Interviewer: The target is the protein-export chaperone SecB from Lachnospiraceae: MRCEIEIQNTFDIQVKKSMNENRARVSLTLKVNAENKEAPFELEIKVVSDFKWEDMDENMVNSMLNVNAPALLLGYMRPIVSSITNSSALPVYNIPFINFKE

The starting antibody Fv, numbered sequentially along each chain, is: VH: EVKLHQSGAELVNPGASVKISCKAPGYTGTDNDFEWVKQRPGHGLEWIGEINAKTGETNYNEKFKDKATFTADTSSNTAYMQLSSLTSDDSAVYYCAKDNYRYWGQGTTVTVSS VL: DIELTQSPSSMYASLGERVTITCKASQDVLKFVNWFQQKPGKSPKTLIYHASRLMDGVPSRFSGSGSGQDYSLIISSLEFEDMGIYYCLQSVNIENTFGGGTKLELK

Modelled complex:
Amino acid sequence: MRCEIEIQNTFDIQVKKSMNENRARVSLTLKVNAENKEAPFELEIKVVSDFKWEDMDENMVNSMLNVNAPALLLGYMRPIVSSITNSSALPVYNIPFINFKE
Amino acid sequence: EVKLHQSGAELVNPGASVKISCKAPGYTGTDNDFEWVKQRPGHGLEWIGEINAKTGETNYNEKFKDKATFTADTSSNTAYMQLSSLTSDDSAVYYCAKDNYRYWGQGTTVTVSS
Amino acid sequence: DIELTQSPSSMYASLGERVTITCKASQDVLKFVNWFQQKPGKSPKTLIYHASRLMDGVPSRFSGSGSGQDYSLIISSLEFEDMGIYYCLQSVNIENTFGGGTKLELK
Repeated sequence: MRCEIEIQNTFDIQVKKSMNENRARVSLTLKVNAENKEAPFELEIKVVSDFKWEDMDENMVNSMLNVNAPALLLGYMRPIVSSITNSSALPVYNIPFINFKE
Repeated sequence: EVKLHQSGAELVNPGASVKISCKAPGYTGTDNDFEWVKQRPGHGLEWIGEINAKTGETNYNEKFKDKATFTADTSSNTAYMQLSSLTSDDSAVYYCAKDNYRYWGQGTTVTVSS
Repeated sequence: DIELTQSPSSMYASLGERVTITCKASQDVLKFVNWFQQKPGKSPKTLIYHASRLMDGVPSRFSGSGSGQDYSLIISSLEFEDMGIYYCLQSVNIENTFGGGTKLELK
């Protein structure tokens, strides 16, 4: 008999740009197994940071906020997720490579 | 199941103030923001602003900056919106929302008598 | 300020018909667009977030698409329960903005 549990995750990006300054607040939220009641655990983690820039055109800023900033936040999120799952009676979960360009 | 619970309907005189509450019992997510939205009868939705219930940080739509004041109680996960100097234009249904509008309150009807 | 223009402002459609509602932003909103349904006397209900992601429990006949300044909500086959008013919202800036709404009525 073979027992498989499907690990489901979703990432949600939020951006809050200032209208008056060259800054934005970017958040990345990871939800693991939020809608899977048969999963061994359920996890939600949000990482938030402020970003500032100088002398960048709007297209470069938009790309930075929608792609590069989430990728940086993912880097901060990885050890947090690994530490939480590794310190519990739950299976260790390591976030796979994520491409935010899509 | 997460549901936002708002305080009850208000019938008030012009020039008065009201305070609407929005409670998020059972919410266990990471979002600390409460959004406030106005809808006058026969009109669309209008963003009033938001408050981070953990830090107290507020952002107001400029149109409502002198009308609405947000506060929050982190321990009870409750947000409040006070509306001041009420006029007939303030008669509306007021909604709260949370978690990028994933959850909405049932609405609070404010009626300013003429 | 980012303005959102919904089209049409109202429409009639038949059961089973494909319905498309559009939302045009005055500037790039980076796919931070939500779509809501509101039935008379009820709170808004979120259908779509981040332009194309279906909220849990929303029927698969609803879908969202778009990028940049142009976004659409699509109902692949209209059902009676889909009557109501639909709103878009952008949340890329600190100040959120709703579209003017689209009233969908049965023909």

Designer: All structures and binding effects here are computed predictions, not measurements.

Interviewer: The first round combines heavy G29F with light F32L/N96S. Gly29 grazes the target's Glu44, Phe32 rests on its Ile13–Val15 strand, and Asn96 brushes its Lys16. Does this hurt or help?

Designer: It hurts predicted binding badly. No reliable bound arrangement emerges, so I can't single out a mutation.

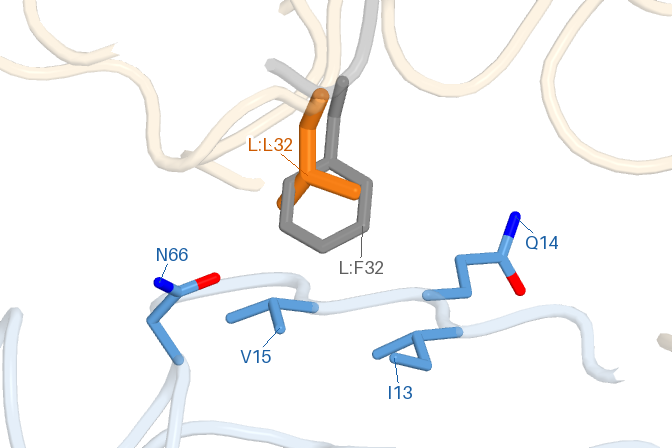
Light F32L beside target Ile13, Gln14, Val15 and Asn66, with the old side chain gray, the new orange and target residues blue. Each close-up shows one of several predicted models, with close polar atoms joined by dashes; some don't hold up in repeat predictions, and the text doesn't count them.

Interviewer: Is heavy G29S with light D28Q/L30A harmful or helpful? Leu30 lies against the target's helical Asn62, which Asp28 skims.

Designer: Very harmful, by prediction, with the placement again uncertain. Alanine may cover the helix too little, but three residues change together.

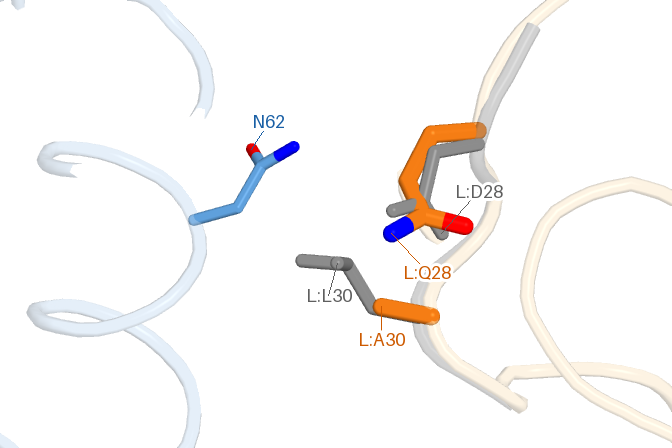
Light D28Q/L30A near target Asn62, overlaid on the earlier pose.

Interviewer: Rate heavy E57Q with light Y49N. Glu57 forms a salt bridge with target Arg25, and framework Tyr49 just reaches target Asp12.

Designer: The pair is predicted to hurt greatly, leaving no dependable complex. Glutamine removes the charge facing Arg25, though Tyr49 could matter too.

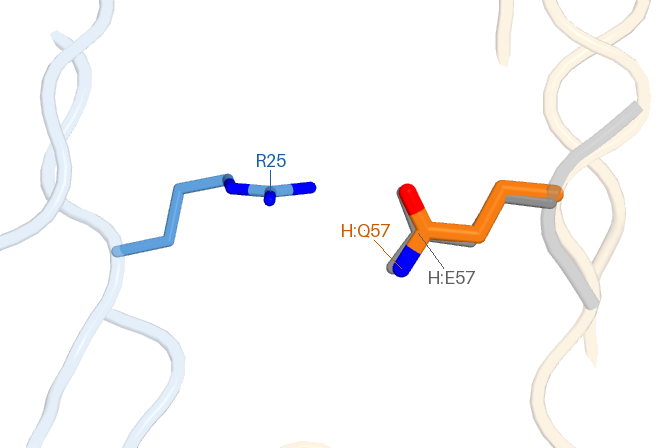
Heavy E57Q near target Arg25, overlaid on the earlier pose.

Interviewer: Is heavy D31I with light L30P an improvement? Asp31 pairs with target Lys46, and Leu30 meets Asn62.

Designer: No, it's a large predicted step backward, without a settled pose. Isoleucine cannot form that salt bridge, and proline may distort light CDR1.

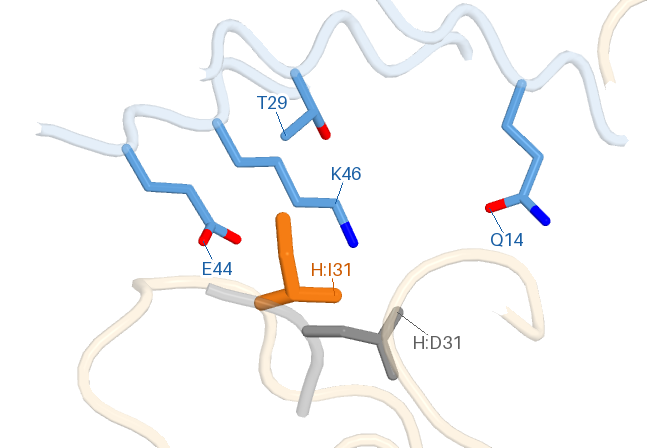
Heavy D31I with target Gln14, Thr29, Glu44 and Lys46.

Interviewer: Does heavy G29Y alone, at the glycine grazing Glu44, compromise recognition?

Designer: Yes, severely, in a prediction that cannot place the antibody reliably. Phenylalanine and serine also appeared in poor variants, so the loop may need glycine's compactness or backbone freedom.

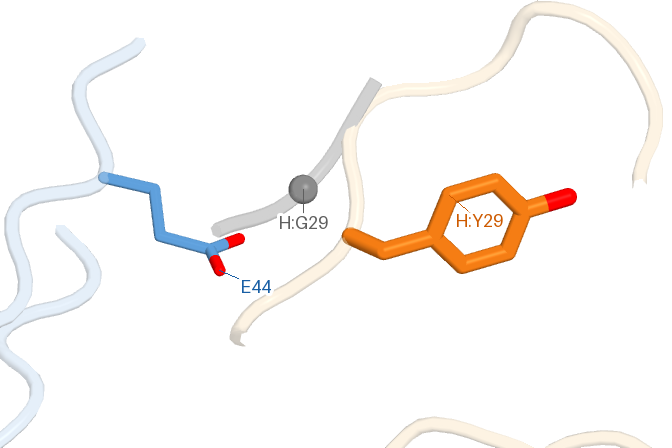
Heavy G29Y near target Glu44, overlaid on the earlier pose.

Interviewer: Does heavy D99E with light D56N raise, lower or preserve binding? Asp99 hardly reaches target Lys31, and Asp56 presses against the like-charged target Glu35.

Designer: It raises predicted binding, and this becomes the parent. The longer Glu99 makes a salt bridge to Lys31, despite lying near Glu44. Asn56 replaces repulsion from Glu35 with a hydrogen bond. Either could explain the gain.

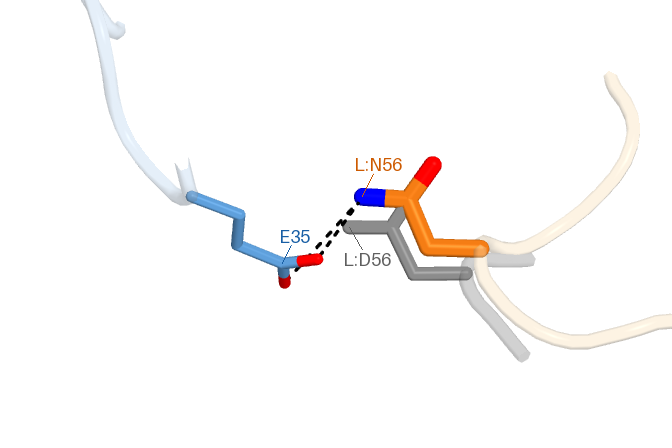
Light D56N beside target Glu35.

Interviewer: Does heavy D31N with light I94P hurt or help? Asp31 pairs with Lys46. Ile94 covers target Lys16–Ser18 and shares a backbone hydrogen bond with Lys17.

Designer: It hurts heavily in the prediction, and no convincing pose remains. Asparagine lacks the charge, while proline, having no backbone NH, may disrupt the pairing with Lys17.

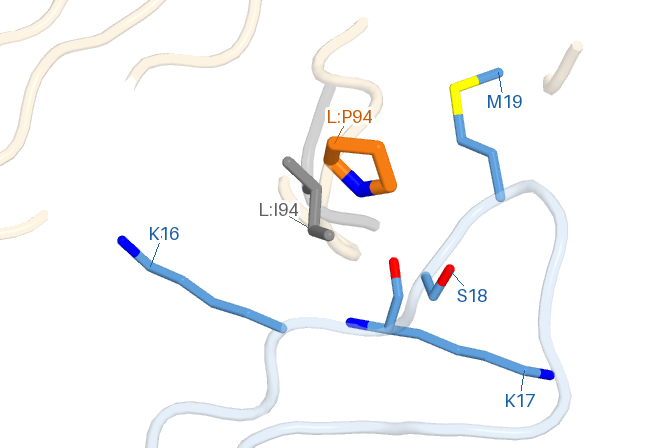
Light I94P with target Lys16, Lys17, Ser18 and Met19.

Interviewer: Is light H50Y/I94L harmful or helpful? His50 brushes target Ile13, and Ile94 lies along Lys16–Ser18.

Designer: Strongly harmful to the modelled complex. Tyr50 hydrogen-bonds to target Asn66, and light Arg53 pairs with Asp12. However, Leu94 keeps only the backbone bond, and heavy Asp31 loses Lys46. Isoleucine's branching may fit this strand better.

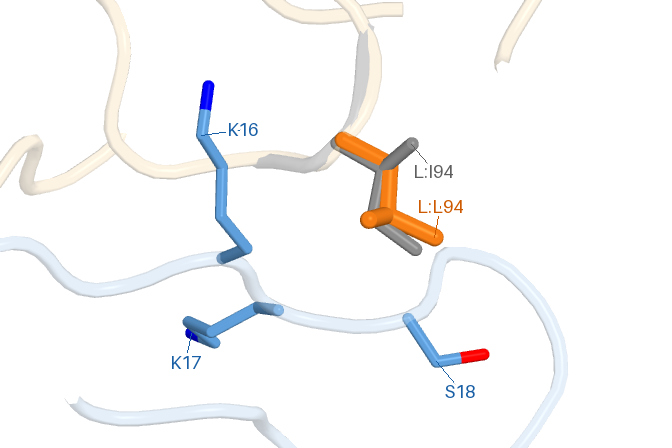
Light I94L with target Lys16, Lys17 and Ser18.

Interviewer: Rate light F32Y/N56D/I94E. Phe32 rests on Ile13–Val15, Asn56 hydrogen-bonds to Glu35, and Ile94 covers Lys16–Ser18.

Designer: It hurts predicted binding. Tyr32 adds hydrogen bonds to the Ile13 and Val15 backbone, and Glu94 pairs with target Arg23. But Asp56 restores the repulsion, and heavy Asp31 and Arg102 lose salt bridges to Lys46 and Glu35. Those costs probably outweigh the gains.

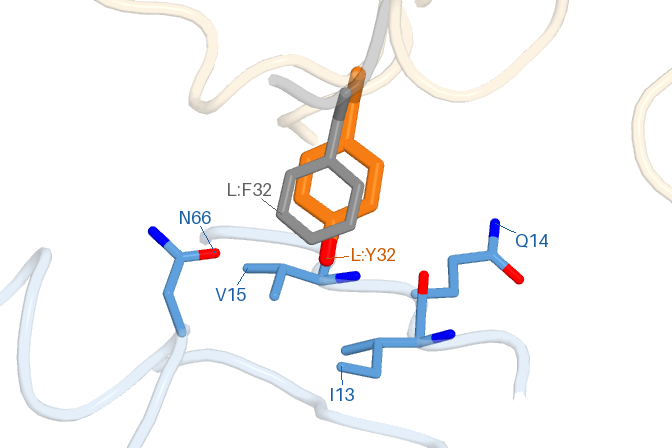
Light F32Y with target Ile13, Gln14, Val15 and Asn66.

Interviewer: Does heavy R102Q with light D28N/N56R improve on the parent? Arg102 pairs with Glu35 but sits near Lys31, Asp28 skims Asn62, and Asn56 bonds to Glu35.

Designer: No, it's computed to be far worse. Arg56 takes over the Glu35 salt bridge, Gln102 makes no lasting contact, and Asn28 still skims Asn62. Arg102 may contribute something the relocated charge cannot.

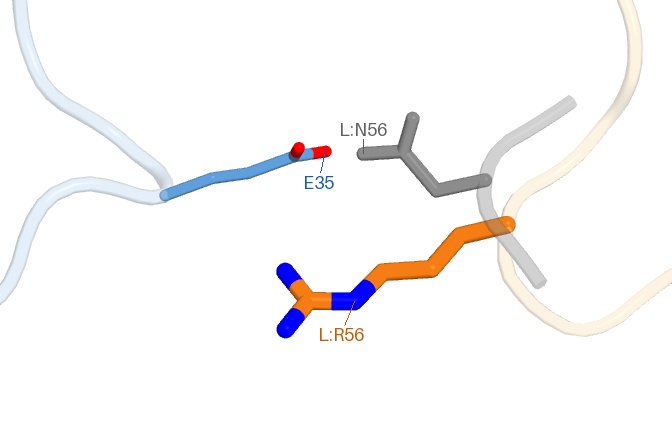
Light N56R beside target Glu35.

Interviewer: Does light F32Q, replacing the ring on Ile13–Val15, compromise recognition?

Designer: No, predicted recognition improves, giving a new parent. Gln32 lies against Gln14 and Val15 and hydrogen-bonds to the Val15 backbone. A flexible amide plausibly suits this strand's exposed polar groups. Elsewhere, heavy Asp33 pairs with Lys16, heavy Arg102 switches from Glu35 to Asp12, and light Asn56 loses its hydrogen bond.

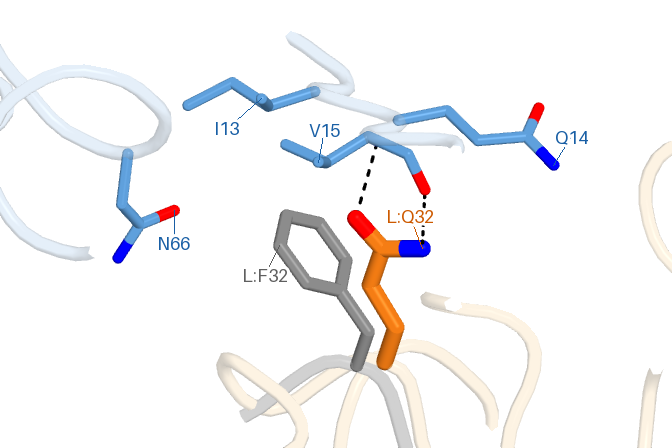
Light F32Q with target Ile13, Gln14, Val15 and Asn66.

Interviewer: Does heavy D33E with light Q32G raise, lower or preserve binding? Asp33 pairs with Lys16, and Gln32 holds Gln14 and Val15.

Designer: It sharply lowers predicted binding. Glu33 keeps the salt bridge, but Gly32 loses contact, and light Val92 and Ile94 lose packing against the strand. The missing glutamine is the likelier cause.

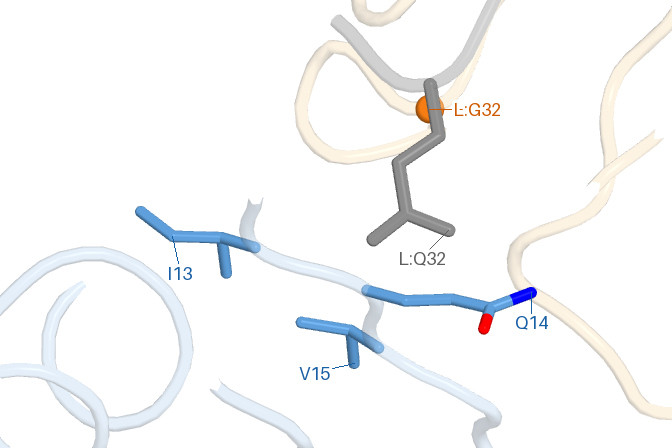
Light Q32G with target Ile13, Gln14 and Val15.

Interviewer: Does heavy D31W with light R53H/S91Q hurt or help? Asp31 pairs with Lys46, Arg53 engages Asp12 and the target's Phe11 backbone, and Ser91 grazes Gln14 and Val15.

Designer: It hurts predicted binding greatly, with no trustworthy arrangement. Losing two charges while adding bulk could explain that, but the effects are inseparable.

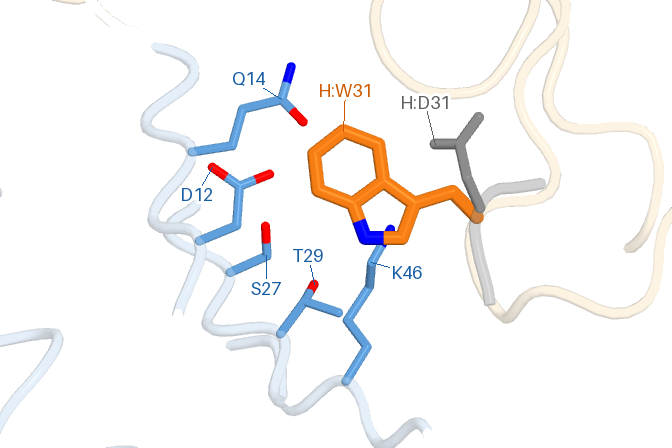
Heavy D31W near target Asp12, Gln14, Ser27, Thr29 and Lys46, overlaid on the earlier pose.

Interviewer: Is heavy K54G with light Q32N harmful or helpful? Lys54 has no regular target partner, while Gln32 bonds to the Val15 backbone.

Designer: Very harmful, as modelled. Gly54 also makes no contact, Asn32 merely brushes Ile13, and light Val92 loses its packing on Val15 and Lys17. Asparagine seems one carbon too short, although the glycine could contribute.

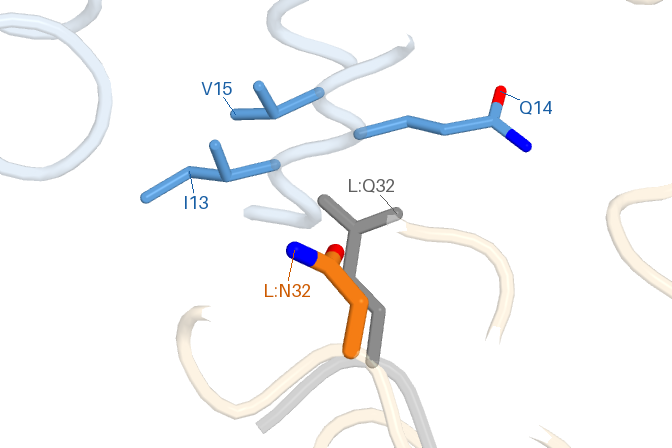
Light Q32N with target Ile13, Gln14 and Val15.

Interviewer: Rate light N93F, where the asparagine sits against target Met19.

Designer: Neutral in the prediction, so the parent stays. Phe93 contacts both Lys17 and Met19, but light Val92 loses its packing on Lys17, perhaps cancelling the benefit.

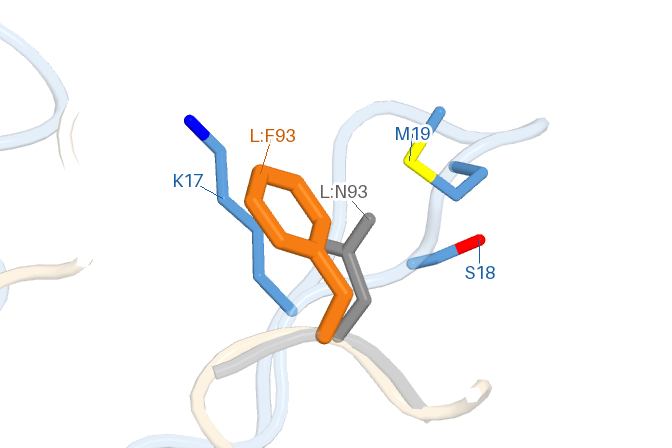
Light N93F with target Lys17, Ser18 and Met19.

Interviewer: Is light H50Y/V92W/N93F an improvement? His50 brushes Ile13 and Asn93 meets Met19. Val92 contacts Val15 and Lys17, with a backbone bond to the latter.

Designer: Yes, a predicted improvement, and the new parent. Trp92 keeps those contacts and extends to the helix at Asn62 and Leu65. Tyr50 hydrogen-bonds to Asn66, Phe93 covers Lys17 and Met19, and light Ser91 bonds to Gln14. Spanning strand and helix probably helps, though tryptophan's share isn't isolated.

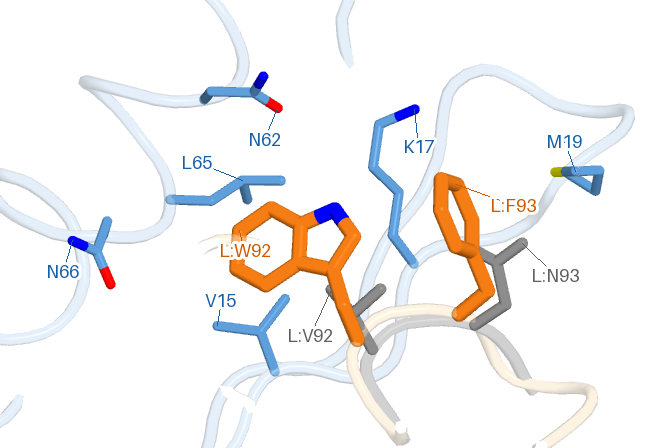
Light V92W/N93F with target Val15, Lys17, Met19, Asn62, Leu65 and Asn66.

Interviewer: Does light R53V/S91T compromise recognition? Arg53 engages Phe11 and Asp12, and Ser91 bonds to Gln14.

Designer: No, predicted recognition is about unchanged, and the parent stays. Val53 loses contact, Thr91 adds a backbone hydrogen bond to Gln14, and heavy Glu35 pairs with Lys16. Arg53 is either dispensable or compensated for.

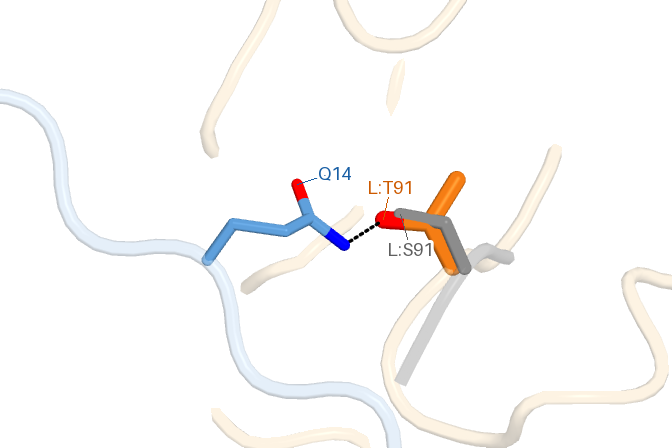
Light S91T beside target Gln14.

Interviewer: Does heavy D33G, at the aspartate paired with Lys16, raise, lower or preserve binding?

Designer: It roughly preserves predicted binding, so it isn't carried forward. The salt bridge disappears, but heavy Glu50 also serves Lys16 in the parent, which may make Asp33 redundant.

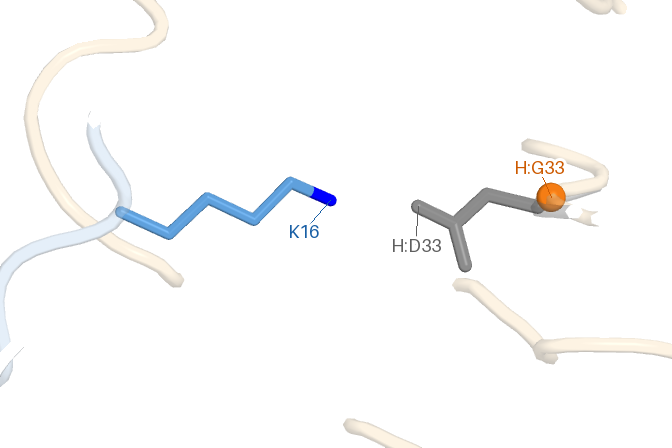
Heavy D33G near target Lys16.

Interviewer: Which design is best overall?

Designer: The one carrying heavy D99E and light F32Q/H50Y/D56N/V92W/N93F. Its predicted interface is confident and far better than the starting one: VH: EVKLHQSGAELVNPGASVKISCKAPGYTGTDNDFEWVKQRPGHGLEWIGEINAKTGETNYNEKFKDKATFTADTSSNTAYMQLSSLTSDDSAVYYCAKENYRYWGQGTTVTVSS VL: DIELTQSPSSMYASLGERVTITCKASQDVLKQVNWFQQKPGKSPKTLIYYASRLMNGVPSRFSGSGSGQDYSLIISSLEFEDMGIYYCLQSWFIENTFGGGTKLELK

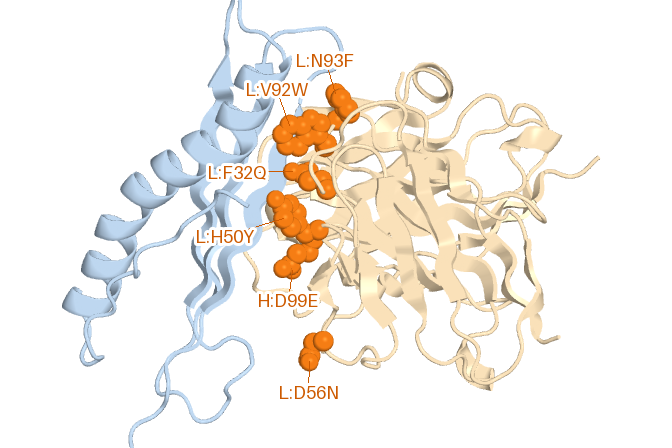
The final complex, with the target pale blue, the antibody pale orange and the changed side chains as orange spheres.

Interviewer: What does this target want from a binder?

Designer: The predictions favor a close fit along its Gln14–Met19 stretch. Glutamine at light 32 reaches the Val15 backbone, and light Trp92 and Ile94 pair with the Lys17 backbone while packing around it. Light Trp92 and Tyr50 extend the interface to the helix at Asn62, Leu65 and Asn66.

They also favor acids facing the target's basic residues: heavy Asp31 for Lys46, Glu50 for Lys16, Glu57 for Arg25 and Glu99 for Lys31, with a neutral amide at light 56 beside target Glu35. Heavy 33 and light 93 tolerate change, as light 53 and 91 do together.

Avoid bulk at heavy Gly29. Shortening light Gln32, replacing light Ile94 and removing the charge at heavy 31 or 57 also look unfavorable, though that evidence comes from combined mutations.